# Shaping a minibinder against an IS200/IS605 family transposase

The starting design was a 63-residue minibinder with a helix and three strands, and it had no reliably predicted way of sitting on its target, an IS200/IS605 family transposase from Bacillota. All structures and binding effects described here were computed, and only experiments could confirm them.

Target sequence: MDGYKKNSHAVYDIKYHVVWVTKYRYKVLYGQIAISTKELIRQGCEAKGTTILQGSVGKEHIYLLLSCPPSLAPSKILQYLKERSSRLLQDQFPELKKKYWGQHLWAKGYFCASVGRVDEETIRNYIAKQSSEEKNETFRIEE

Starting binder: EEKYKYTFYNLDAENPNKPESIDYEEAEVLIEVGLKKAKGKPISSIVYIDEDGKEWKLVIEKQ

Co-folded model of the target and the binder:
């Protein structure tokens, strides 16, 4: 019996919806802090070979739709993003360091929902729409 | 109005198929924001990681 092939996709990246919050849910991510937070997260994701497909900085939370290589667990990328941004933001904004007493900026818990393989075409179409002439940002700061 | 029932299973427990109650004041914000952002998309699994680093499988049923 000959091997038949079902071929939908050579799928190596995995997509996740992730959310985490500031410790004590303080609404500190606004103004210049929000701008710096967005940039630090973008840089961290780039450094780890992940892609932000969609994301937002809320006043007390971060949301990302991430595309990750299968070899990189979301727990590892979140640990890196949270530890790096907590340190650098508190170094940059003394009022933030004072409010947290030099402790961690982020709560330890997080939400993570993986996207099924059948939805990769849907995600791809979503990304394609955002690359059009529209002025929507994929990673934005919420008002 | 949509209603949801949340059932939590501690993946690190001796019996990971036994549902457990958790104190989820922090988890409530995480879950609500996460579900809002994932709305309308098929989700294969949902995991909540608590303050102690324990993993919880979250099963969500629309009522």
């Amino acid at each position: 019996m000959d091997g038949y092939k079902k071929n939908s996709h050579a799928v190596y990246d995995i997509k996740y919806h992730v959310v985490w919050v500031t410790k004590y849910r303080y609404k500190v991510l606004y103004g210049q802090i929000a701008i710096s937070t967005k940039e630090l997260i973008r840089q961290g994701c780039e450094a780890k070979g992940t892609t932000i497909l969609q994301g937002s900085v809320g006043k007390e939370h971060i949301y990302l739709l991430l595309s990750c290589p299968p070899s990189l667990a979301p727990s590892k990328i979140l640990q890196y993003l949270k530890e790096r941004s907590s340190r650098l933001l508190q170094d940059q904004f003394p009022e933030l360091k004072k409010k947290y007493w030099g402790q961690h900026l982020w709560a330890k818990g997080y939400f993570c929902a993986s996207v099924g393989r059948v939805d990769e075409e849907t995600i791809r179409n979503y990304i394609a729409k955002q690359s059009s002439e529209e002025k929507n940002e994929t990673f934005r700061i919420e008002e | 109005e949509e209603k949801y029932k949340y059932t939590f299973y501690n993946l690190d427990a001796e019996n990971p198929n036994k549902p457990e109650s958790i104190d989820y004041e922090e988890a409530e914000v995480l879950i609500e924001v996460g579900l809002k952002k994932a709305k309308g998309k098929p989700i294969s699994s949902i995991v909540y990681i608590d303050e102690d680093g324990k993993e919880w499988k979250l099963v969500i049923e629309k009522q």

Each variant was built from, and compared with, the template, meaning the best design so far. All replacements were in the binder.

## The helix and second strand

The K37L/S44Y variant was predicted to lose affinity. It removed a positive charge from the helix and put a large ring on the second strand. Neither it nor the template had a dependable pose, so contacts could not explain the loss.

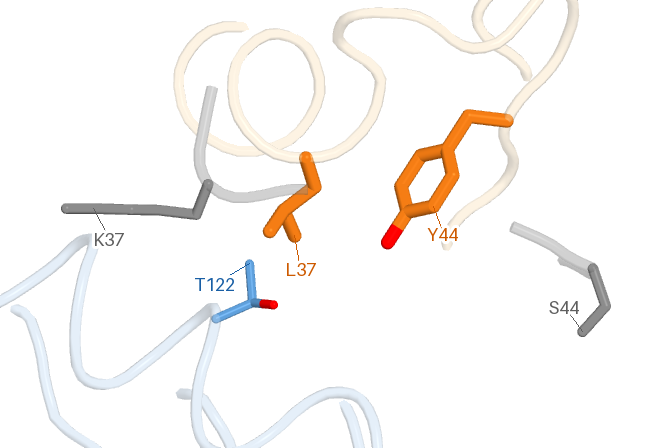
K37L and S44Y near target T122, overlaid with the template, with old side chains gray, new ones orange and target residues blue. Here and below, any dashes link polar atoms that lie close in one sampled model; the text goes by what most predictions agree on, which may be fewer bonds.

The A38D/V47T/I49K form gripped the target less tightly in the model. Nonpolar side chains on the helix and second strand became polar or charged, which generally makes burial costlier, and the binder's placement stayed uncertain.

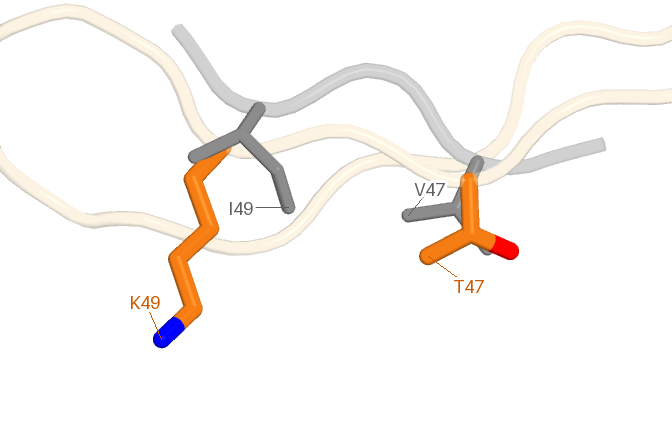
I49K and V47T overlaid with the template, with no target residue near enough to draw.

Introduced together, E26M, I31L and E51D were a predicted setback for binding. The helix lost a negative charge, while its leucine and the loop's aspartate were conservative replacements. No trustworthy contacts emerged to distinguish their effects.

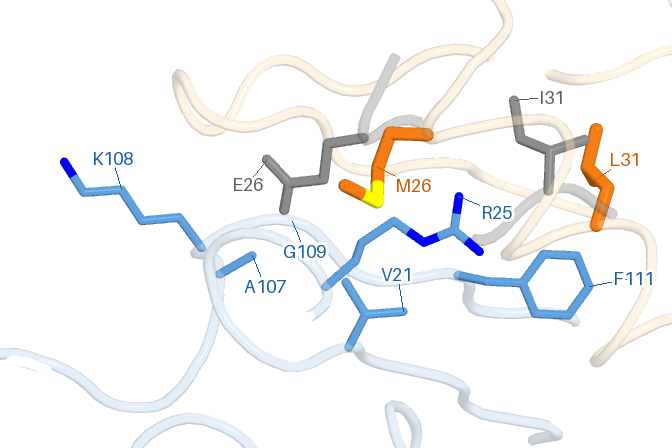
E26M and I31L with target V21, R25, A107 to G109 and F111.

The binder bearing V47F and D50Y was expected to stick worse than the template. Aromatic rings offer broad packing surfaces, but adding these to the second strand did not settle the binder on the target.

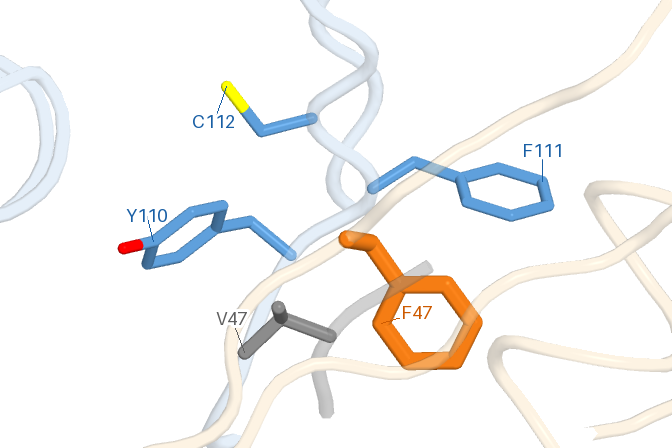
V47F with target Y110, F111 and C112.

The L30I/L35D/A38L variant lost computed affinity. It redistributed the helix's hydrophobic bulk and introduced aspartate, a poor helix former. With the pose still unresolved, the cause remained open.

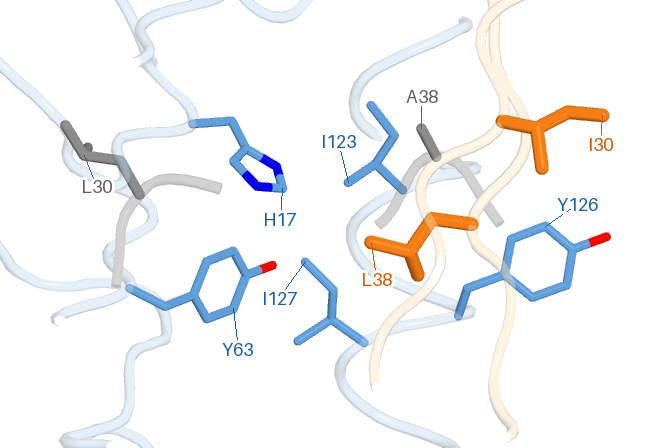
L30I and A38L overlaid with the template, beside target H17, Y63, I123, Y126 and I127.

The E26R/K37F form was predicted to grip less tightly. One helix position reversed its charge and another exchanged charge for a ring, without yielding a defined interface.

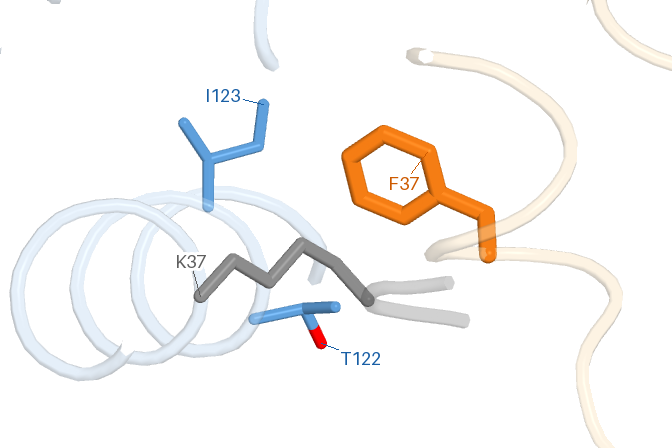
K37F overlaid with the template, beside target T122 and I123.

Together, V33P and S44V set modelled binding back. Valine generally suits a strand, whereas proline lacks a backbone hydrogen-bond donor and may have disturbed the helix. There was no reliable pose against which to check that idea.

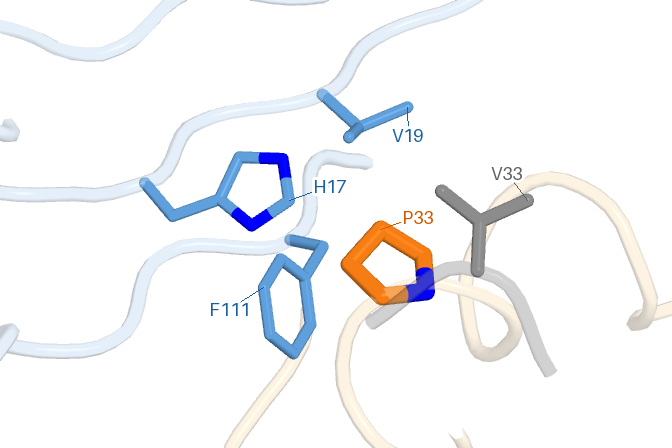
V33P overlaid with the template, beside target H17, V19 and F111.

The binder bearing A38E and I49V stuck worse than the template in the prediction. Its helix gained an acid and its second strand lost a little hydrophobic bulk, but where it sat remained unclear.

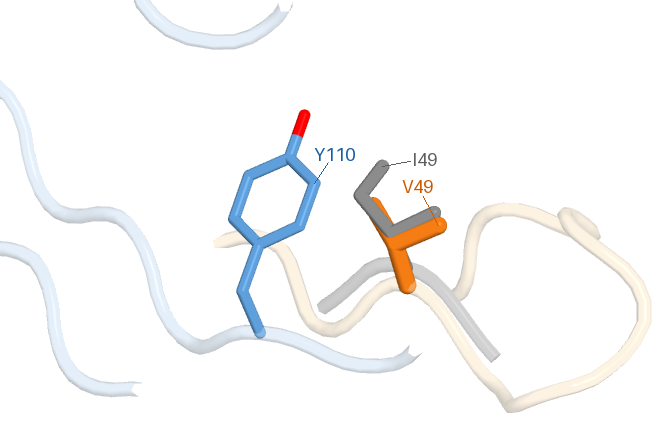
I49V with target Y110.

The E26K/I46E variant was computed to lose affinity. It reversed a helix charge and placed an acid at a hydrophobic strand position. Lost packing was a possible cause, though no firm contacts supported it.

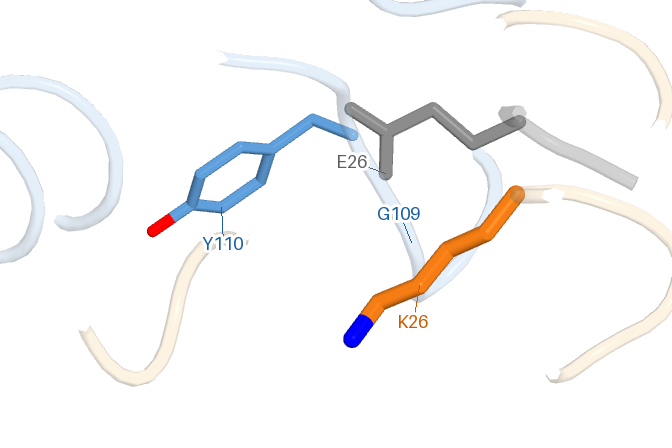
E26K overlaid with the template, beside target G109 and Y110.

## The strands, loops and helix surface

The S45D/I49F/E51H form had a weaker predicted grip. The second strand gained an acid and a ring, and the following loop lost an acid. Its placement was too uncertain to interpret.

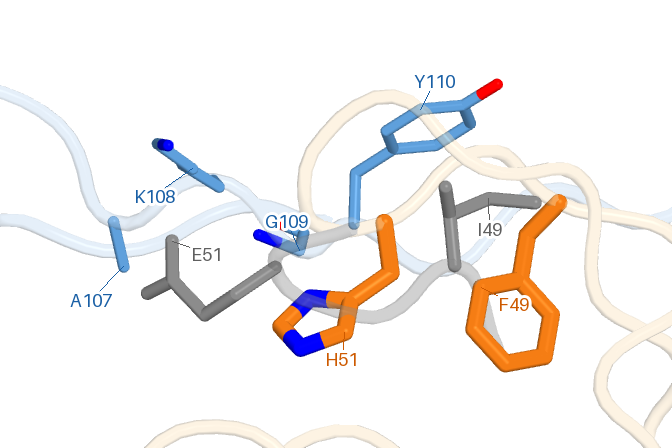
I49F and E51H with target A107, K108, G109 and Y110.

Introducing K37I and E51D was a setback for computed binding, again without a settled pose. Every variant that made helix residue K37 hydrophobic had fared worse, although each included another replacement. The starting design remained the template.

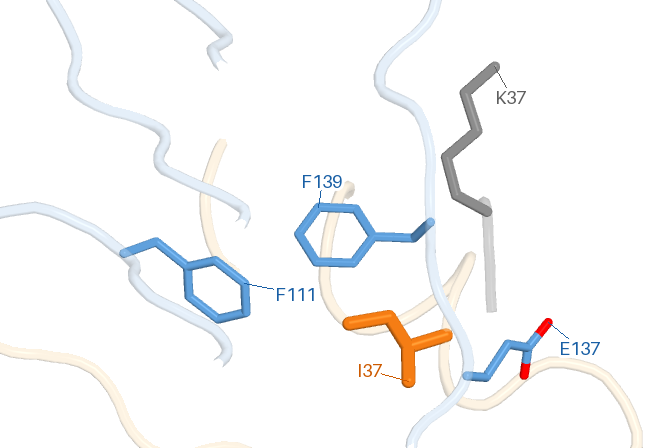
K37I overlaid with the template, beside target F111, E137 and F139.

The binder bearing Y6L, L30P and V33F was predicted to stick far better than the template. A well-defined pose appeared where there had been none. On the helix, P30 rested against target V21, and F33 packed against target V19, E60 and H61. L6, on the first strand, made no consistent target contact.

Phenylalanine reaches farther than valine and plausibly covered target V19 and the H61 ring more fully. Proline's compact nonpolar ring suited a valine neighbor, and its rigid backbone may also have reshaped the helix. No replacement was tested alone, so none could take sole credit. All three were carried forward.

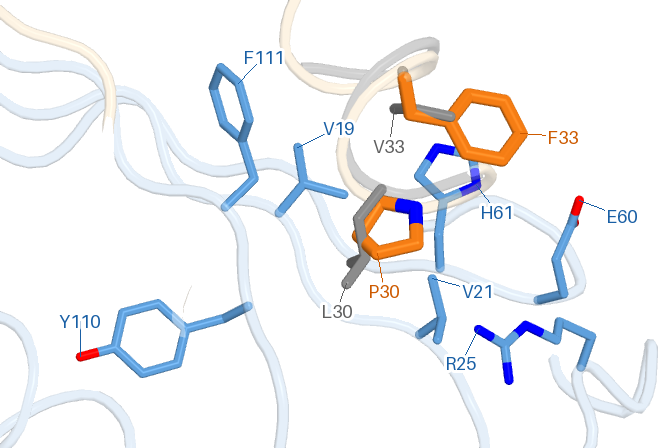
L30P and V33F with target V19, V21, R25, E60, H61, Y110 and F111.

The T7I/K36N variant gained predicted affinity. Neither position touched the target consistently before or after, so contacts did not explain the gain. Isoleucine may have stabilized the first strand, or removing a helix charge may have helped indirectly. Both replacements joined the template.

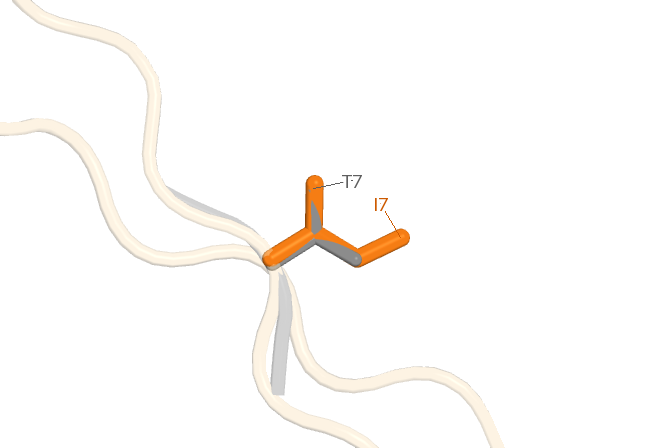
T7I, with no target residue near enough to draw.

## Along target residues 108 to 116

The A38S/P42F/S45W form gripped far less tightly in the model. In the template, binder A38 packed against target H17, and the P42 backbone hydrogen-bonded to that of target G116. Binder S45 paired its backbone with target S114 and made a further hydrogen bond to that residue.

The variant lost its defined pose. Bulky rings may have crowded the close approach that backbone pairing requires, while serine made a small packing surface more polar. These effects could not be separated.

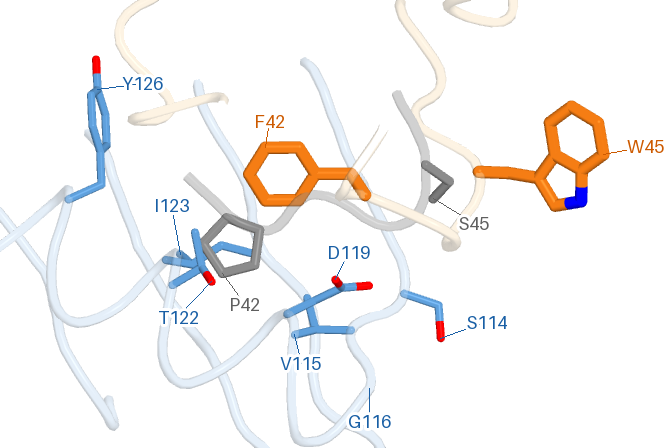
S45W and P42F with target S114 to G116, D119, T122, I123 and Y126.

Introduced into the same template, L35E and D50S were a large setback for predicted binding. Binder L35 had lain against target F111, whereas D50 had only grazed target K108 and G109. No dependable pose survived. Putting a charge against the phenylalanine ring seemed the likelier cause, although losing an acid near a target lysine could also have mattered.

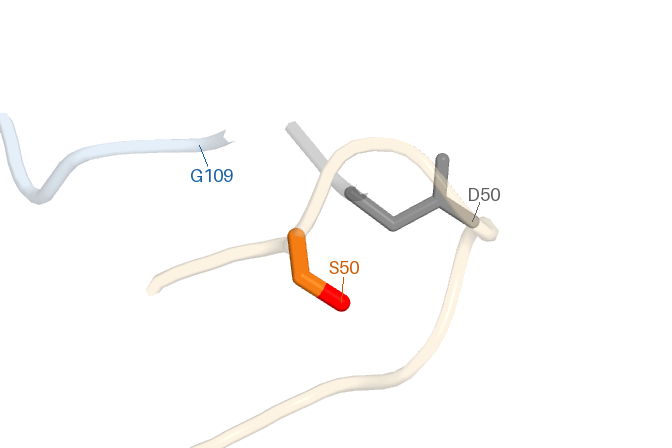
D50S with target G109.

The binder bearing I49W and G53A was expected to stick far worse than the template. Binder I49 had both packed against target Y110 and hydrogen-bonded with it backbone to backbone, while G53, on the third strand, had brushed target K108. The variant could no longer be placed reliably. Tryptophan may have been too large to preserve the pairing, or alanine may have resisted a backbone shape that glycine allowed.

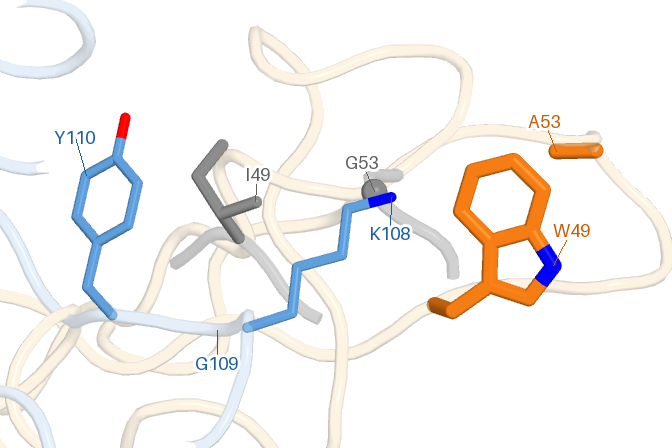
I49W and G53A laid onto the template's pose, beside target K108, G109 and Y110.

## The whole interface

The best design carried Y6L, T7I, L30P, V33F and K36N. It had a confidently modelled interface and was predicted to bind far better than the start.

Final binder: EEKYKLIFYNLDAENPNKPESIDYEEAEVPIEFGLNKAKGKPISSIVYIDEDGKEWKLVIEKQ

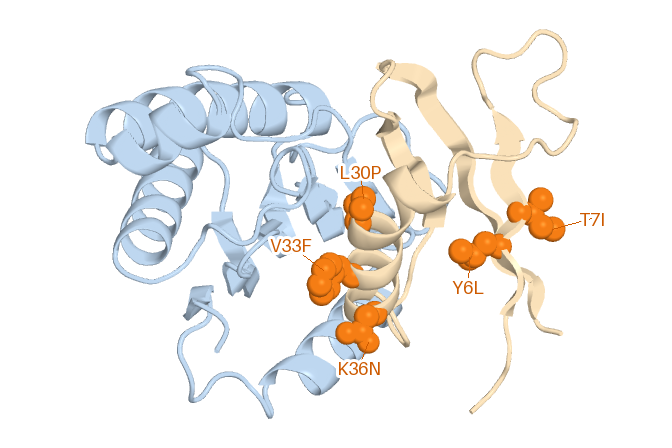
The final complex, with the target pale blue, the binder pale orange and side chains that differ from the start as orange spheres.

The predictions favored a binder that paired a strand with the target's own. Backbone hydrogen bonds joined binder I49 to target Y110, V47 to C112, S44 and S45 to S114, and the loop residue P42 to G116. Hydrophobic side chains accompanied this pairing, with binder I43 on target A113, I46 on F111, and Y48 and I49 on Y110. At either end, binder K41 lay against target Y126, and binder E51 hydrogen-bonded to the backbone of target K108 and G109.

On the helix, the favored design offered compact nonpolar residues at 29 and 30 for target V21, an aromatic ring at 33 for target V19 and H61, leucine at 35 for target F111, and a small alanine at 38 for target H17. Binder K37 packed against target Y63 despite the nearby like charge of target R140, and was never varied once this pose appeared.

The warnings were inferences from combined replacements. The predictions favored keeping charge away from binder position 35, avoiding bulky rings at 42, 45 and 49, and retaining A38 and G53, so that the helix could pack and the two backbones could stay close enough to pair.